Engineer: The target is an archaeal NYN domain-containing protein, or possibly one domain of it. The site is mostly helical, with some strand and loop residues, and the design is a 70-residue minibinder.

Target sequence: MNKTIVLIDGAYLSYVSKYFGKGKPLKYKIERFVINICKGLNLFCDEIYYYTAPPYKSPVPTESEKQRQRNYDKFISKLKLVKPKIVVREGRCQKIDNSFQQKGVDTLMTMDLLKISSQKKANSVVIITSDTDFVPIINDIKEEHKMEVILAYFTDKKRKSAFSLSNHLWKACNKRILIKKEYFEA

Starting binder: MESLKELLKRDLSGKQLIRIARANGKAGEGDIDLVYEYLFKNIDNFTRQDLWDFYKEYNKVEKEQKKFSQ

Predicted complex (target, then binder):
Amino acid sequence: MNKTIVLIDGAYLSYVSKYFGKGKPLKYKIERFVINICKGLNLFCDEIYYYTAPPYKSPVPTESEKQRQRNYDKFISKLKLVKPKIVVREGRCQKIDNSFQQKGVDTLMTMDLLKISSQKKANSVVIITSDTDFVPIINDIKEEHKMEVILAYFTDKKRKSAFSLSNHLWKACNKRILIKKEYFEA
Amino acid sequence: MESLKELLKRDLSGKQLIRIARANGKAGEGDIDLVYEYLFKNIDNFTRQDLWDFYKEYNKVEKEQKKFSQ
């Protein structure tokens, strides 16, 4: 029995959604998007891991911060009700000077990849990320556990961003699927 | 001599994770789930490299165990 787990960097998917929406996030259901990706691969998705962080909240939260937290909580609650099952992993959002950074998403995703492969929880993983620092780990789980690693990617040749496709990441995976705008549709 | 449960109460380094991997891989017990739970709770204390080094050492020890058990 082949089991497939899909791992989603939420910030990356948000960027891709905004790209296709010309700066405005598309309205879509994560579980439908994943089902459409997996149909394109002739795979059945058994479980989804979604990596995100709650919005920043100061020690004495403003009303705006409280509202963002409520919206976030509502979103997370809806994710926990869908099929295929969505496992939500939360890093944290830090304020450094006047900017915000997500912390811990890459390490949480690394941890799950290593656990999934070592405990043989899946035969295939679909990763939705642009992070080239996964390359050594991808090579190791392919070799040691015969994991099939599939990259779902998009390309924006006009931009140099943290979310740009890495040739090293692309080459490291067994298979690839180009994310199409139609995958965000019902 | 410290038990795994006492070790998991401390702020562990990447090197101490490798020591745990060596001990738990040999045991072949469900103690690895305790280590994973610790890592998830304390993920901010570790780099991607720390987790990868732990994983590789655990796999190395587990493979040695299988060679002797058929």

Analyst: Every structure and binding effect here is computed, and none of these binders has been made or assayed. Each variant is compared with the incumbent, the best design up to that point.

Engineer: What happens with alanine in place of Trp52? On the binder's fourth helix, the tryptophan lies against the target's Pro136, Ile137 and Asp140, and hydrogen-bonds to that aspartate.

Analyst: The variant is expected to be a far weaker binder, so the starting design stays. No reliable bound arrangement emerges. A methyl group is probably too small to cover this largely nonpolar patch.

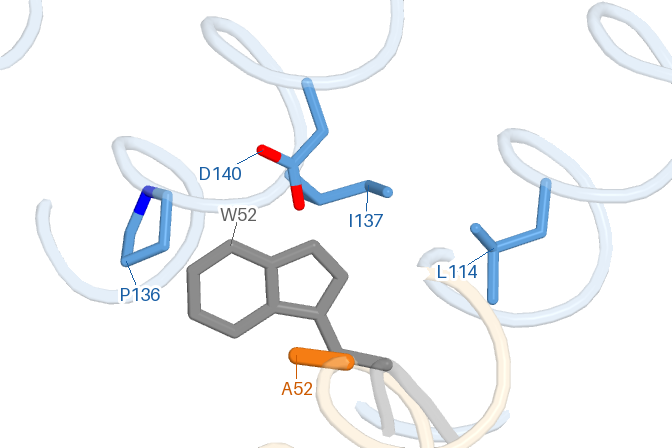
Alanine (orange) in place of the binder's Trp52 (gray), with target residues Leu114, Pro136, Ile137 and Asp140 in blue. Throughout, dashed lines are the polar contacts of just the one model drawn; a bond that most other predictions lack is treated as absent in the text.

Engineer: And leucine in place of Ile43, on the third helix, where it meets the target's Thr107 and Leu108?

Analyst: That is predicted to bind more weakly, and isoleucine stays. Leucine reaches the same partners, so the contacts leave the loss unexplained. Isoleucine's branch near the backbone may fit more snugly.

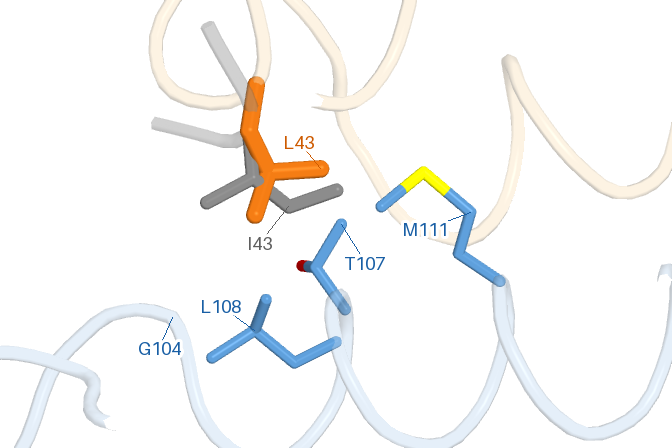
Leucine in place of the binder's Ile43, with target residues Gly104, Thr107, Leu108 and Met111.

Engineer: What about valine in place of Ile20, a second-helix residue with no lasting target contact?

Analyst: The mutation is computed to be favorable, and this variant becomes the incumbent. Valine has no lasting contact either, so any benefit is presumably indirect, perhaps through the binder's internal packing.

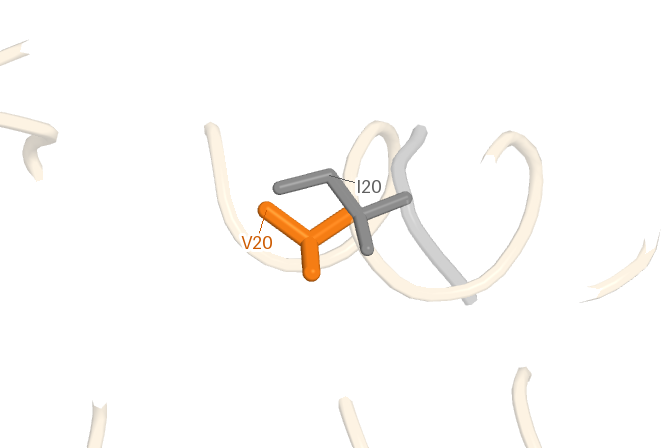
Valine in place of the binder's Ile20, with no target residue near enough to show.

Engineer: Take alanine in place of Phe46. It sits in a binder loop and only grazes the target's Thr107.

Analyst: This variant is predicted to bind far more weakly and is set aside. Its placement on the target is uncertain. Such a faint contact hardly explains the loss, so the ring may instead brace the turn between the third and fourth helices.

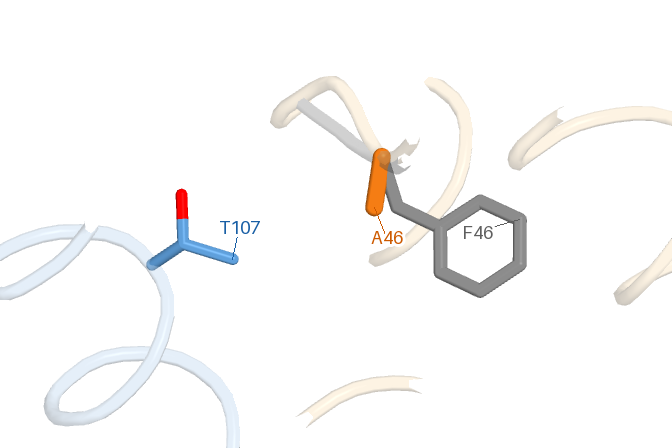
Alanine in place of the binder's Phe46, beside the target's Thr107.

Engineer: How does arginine in place of Asp44 fare? That third-helix aspartate forms a salt bridge with the target's Arg92.

Analyst: It is expected to bind about as well, and the incumbent keeps aspartate. The bridge gives way to a positive charge near Arg92, which suggests the pairing contributes little, perhaps because water screens it.

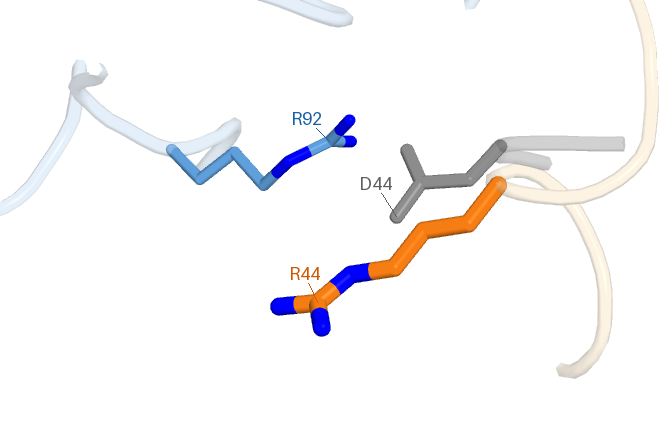
Arginine in place of the binder's Asp44, beside the target's Arg92.

Engineer: And leucine in place of Trp52, whose ring covers the target's Pro136 and Ile137 and hydrogen-bonds to Asp140?

Analyst: The variant is predicted to bind more tightly, so Leu52 joins Val20 in the incumbent. Leucine touches Pro136 and Asp140, giving up Ile137 and the hydrogen bond, while the binder's Tyr55 and Lys56 now also rest against Asp140. Given the alanine result, the position seems to need nonpolar bulk, with a medium side chain letting its neighbors settle closer.

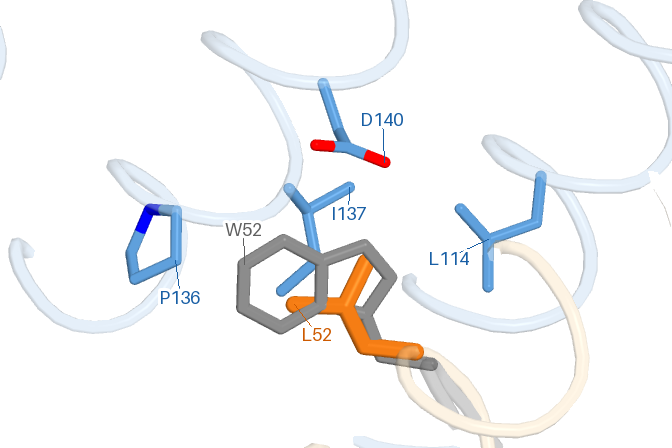
Leucine in place of the binder's Trp52, with target residues Leu114, Pro136, Ile137 and Asp140.

Engineer: What does glycine in place of Leu51 do? This fourth-helix leucine nestles against the target's Thr107, Thr110 and Met111.

Analyst: It is computed to be strongly unfavorable, and leucine stays. There is no dependable model of the complex. Glycine removes the nonpolar side chain and tends to loosen helices, and either effect could be responsible.

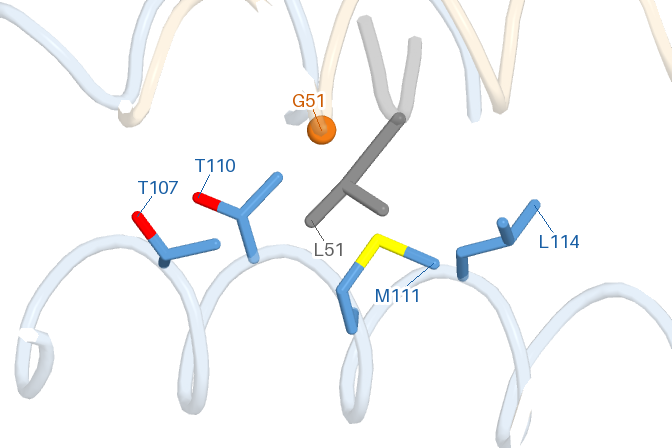
Glycine in place of the binder's Leu51, with target residues Thr107, Thr110, Met111 and Leu114.

Engineer: Consider aspartate in place of Phe40. From the third helix, the ring contacts the target's Arg89, Leu108, Met111 and Asp112.

Analyst: The mutation is computed to be roughly neutral and is not carried forward. Aspartate still touches Met111 and forms a salt bridge with Arg89. Elsewhere, the binder's Arg48 gains a bridge to the target's Asp133, while the binder's Asp33 loses its hydrogen bond to the target's Gln119. The new charge pairing may offset what is lost.

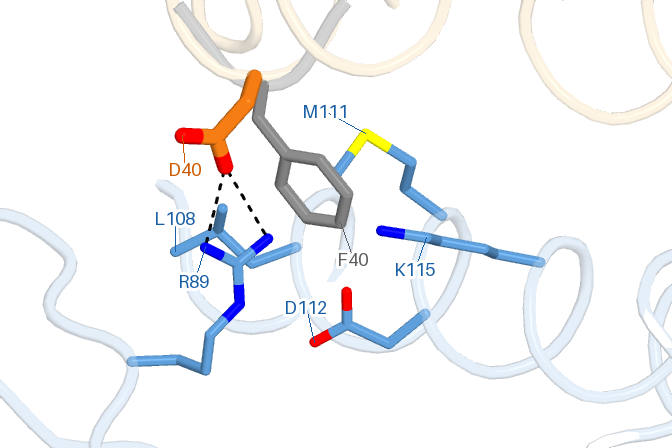
Aspartate in place of the binder's Phe40, with target residues Arg89, Leu108, Met111, Asp112 and Lys115.

Engineer: What about tyrosine in place of Arg48? This fourth-helix arginine bridges to the target's Asp106 and Asp131 and lies along Thr110, Asp133, Phe134 and Ile137.

Analyst: That variant is expected to be a much weaker binder, so arginine remains. It has no convincing position on the target. A broad, rigid ring may not fit where a flexible chain does, and the salt bridges are necessarily forfeited too.

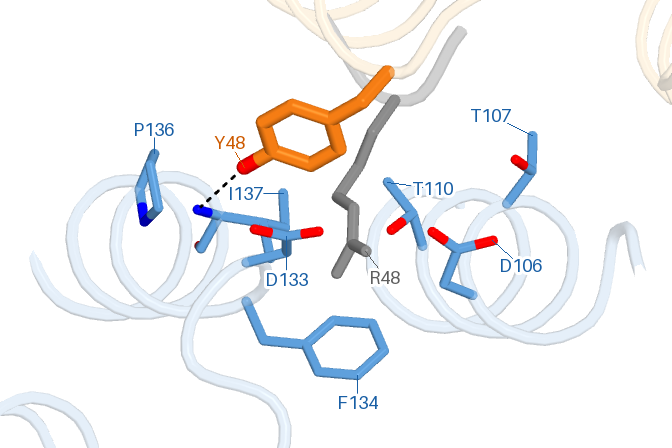
Tyrosine in place of the binder's Arg48, with target residues including Asp106, Thr110, Asp133, Phe134 and Ile137.

Engineer: And glycine in place of Asn59, farther along that helix, where it touches the target's Glu144?

Analyst: It is predicted to bind far more weakly and is dropped. Glycine holds no steady contact. The binder's Arg48 gains a bridge to the target's Asp133 but leaves Ile137, the binder's Leu52 leaves the target's Pro136, and the binder's Tyr55 loses its hydrogen bond to the target's Ser117. Such scattered losses suggest that glycine unsettles the helix.

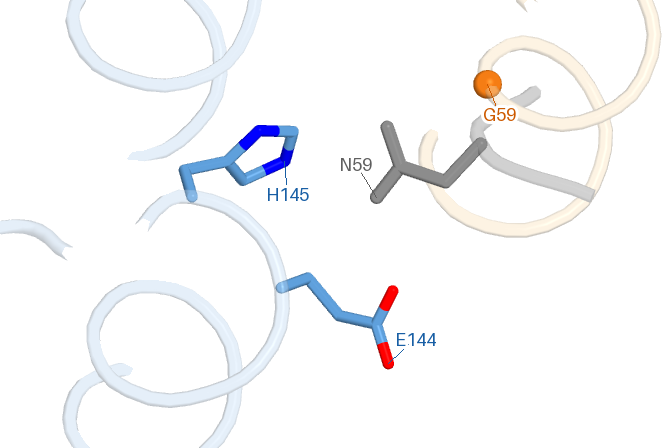
Glycine in place of the binder's Asn59, with target residues Glu144 and His145.

Engineer: How about arginine in place of Lys56, which leans from the fourth helix onto the target's Asp140?

Analyst: This is expected to be a stronger binder, and the incumbent now carries Arg56 with Val20 and Leu52. Arginine forms a salt bridge with Asp140, probably because its longer reach and flat charged end suit the carboxylate.

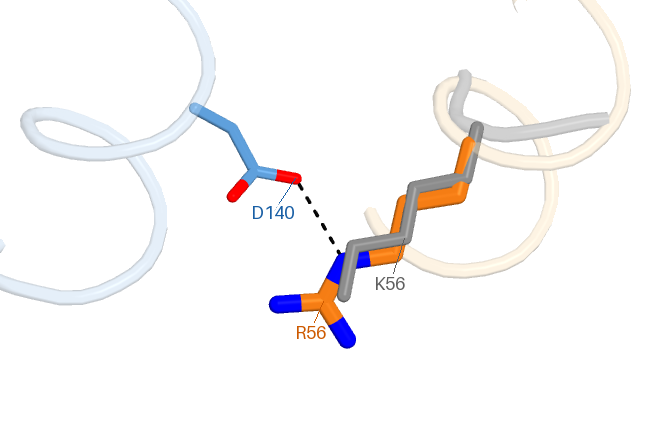
Arginine in place of the binder's Lys56, beside the target's Asp140.

Engineer: What follows from serine in place of Ala23, on the second helix, with no persistent target contact?

Analyst: The mutation is computed to be unfavorable, so alanine stays. Serine gains no steady contact, and the interface offers no explanation. A hydroxyl may suit the helix or its packing less well.

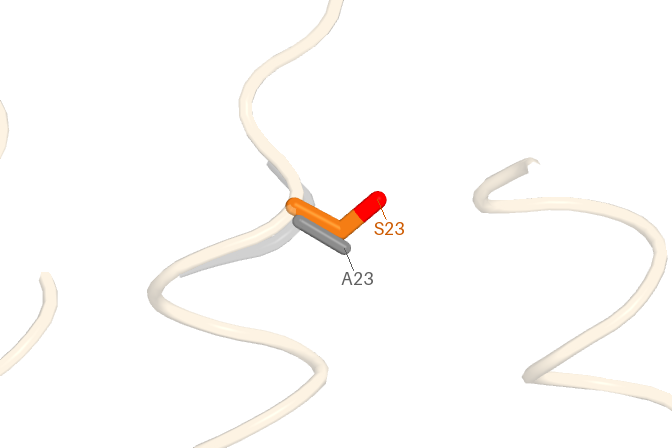
Serine in place of the binder's Ala23, with no target residue close enough to draw.

Engineer: And histidine in place of Phe46, the binder's loop residue that brushes the target's Thr107?

Analyst: It is predicted to bind more weakly, and phenylalanine is retained. Histidine also just brushes Thr107. The loss is milder than with alanine, consistent with a smaller, more polar ring partly filling a structural role.

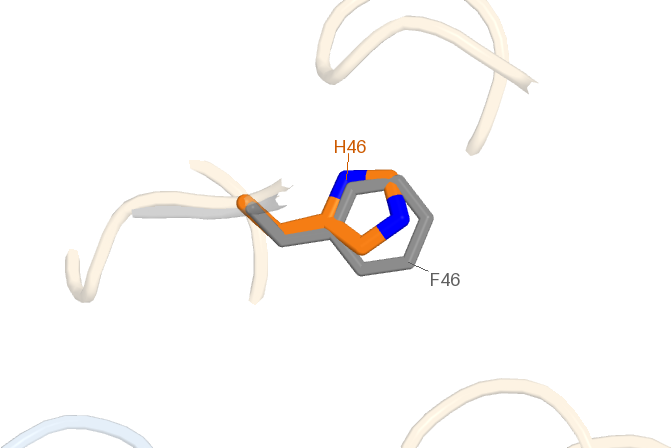
Histidine in place of the binder's Phe46, with no target residue drawn.

Engineer: What about isoleucine in place of Leu39, which meets the target's Met111 from the third helix?

Analyst: The variant is predicted to bind more tightly, and Ile39 enters the incumbent. It still meets Met111. Elsewhere, the binder's Tyr36 loses its hydrogen bond to the target's Ser118, and the binder's Ile43 and Tyr55 lose touch with the target's Met111 and Ile141, respectively. These contacts don't explain the gain, though a subtle improvement in fit is possible.

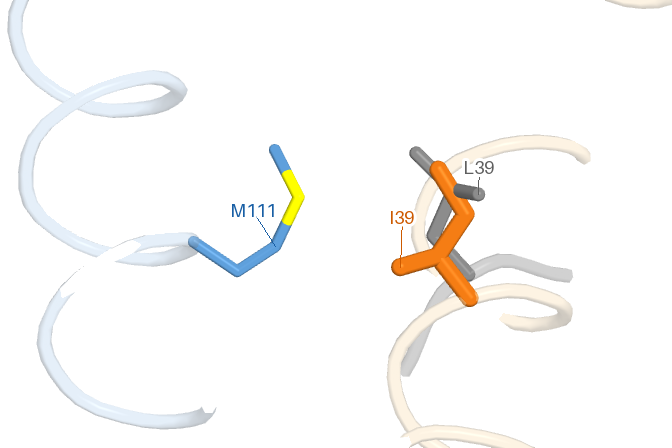
Isoleucine in place of the binder's Leu39, beside the target's Met111.

Engineer: And methionine in place of Arg48? In the incumbent, that arginine bridges to the target's Asp106, Asp131 and Asp133 and touches Thr110 and Ile137.

Analyst: Predicted binding is about unchanged, so the incumbent stands. Methionine lies against the target's Asp106, Thr107, Asp133 and Phe134 without salt bridges. Set beside tyrosine, this suggests that a long, flexible shape matters more here than charge.

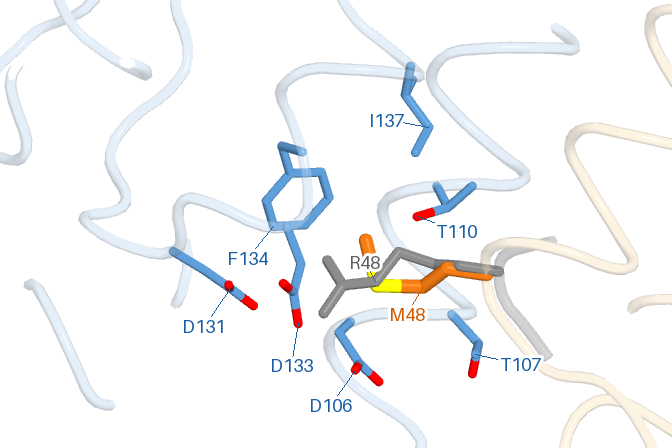
Methionine in place of the binder's Arg48, with target residues including Asp106, Thr107, Asp131, Asp133 and Phe134.

Engineer: Which design comes out best overall?

Analyst: The one carrying Val20, Ile39, Leu52 and Arg56. It is expected to be a far stronger binder than the starting design, and its interface is modelled with confidence.

Final sequence: MESLKELLKRDLSGKQLIRVARANGKAGEGDIDLVYEYIFKNIDNFTRQDLLDFYREYNKVEKEQKKFSQ

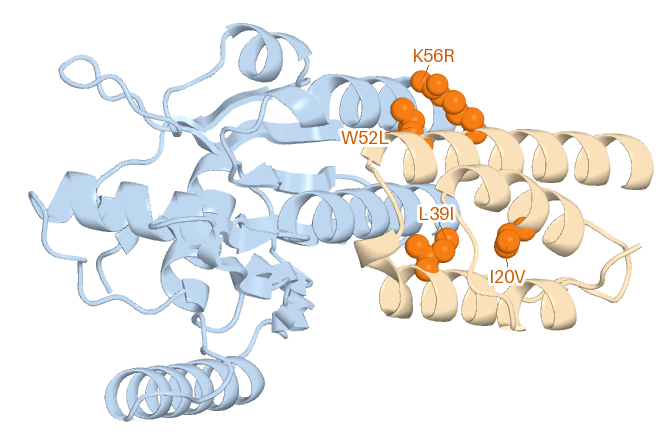
The final complex, with the target pale blue, the binder pale orange and the side chains that differ from the start as orange spheres.

Engineer: So what does this target want from a binder?

Analyst: The predictions favor a nonpolar face across the binder's third and fourth helices, with Ile39, Ile43 and Leu51 covering the target's Thr107, Leu108, Thr110 and Met111. Shape counts, since isoleucine is preferred to leucine at both 39 and 43. They also favor a long, flexible side chain at binder position 48, leucine at 52 against the target's Pro136, and arginine at 56 to pair with the target's Asp140.

The binder's Tyr36, Tyr55 and Lys63 make contacts too, but no variant probes them. Binder positions 40 and 44 tolerate aspartate and arginine, respectively, so a visible contact is not always a necessary one. Within the binder's fold, the predictions favor Val20, Ala23 and Phe46. They argue most strongly against alanine at 46 or 52, tyrosine at 48, and glycine at 51 or 59.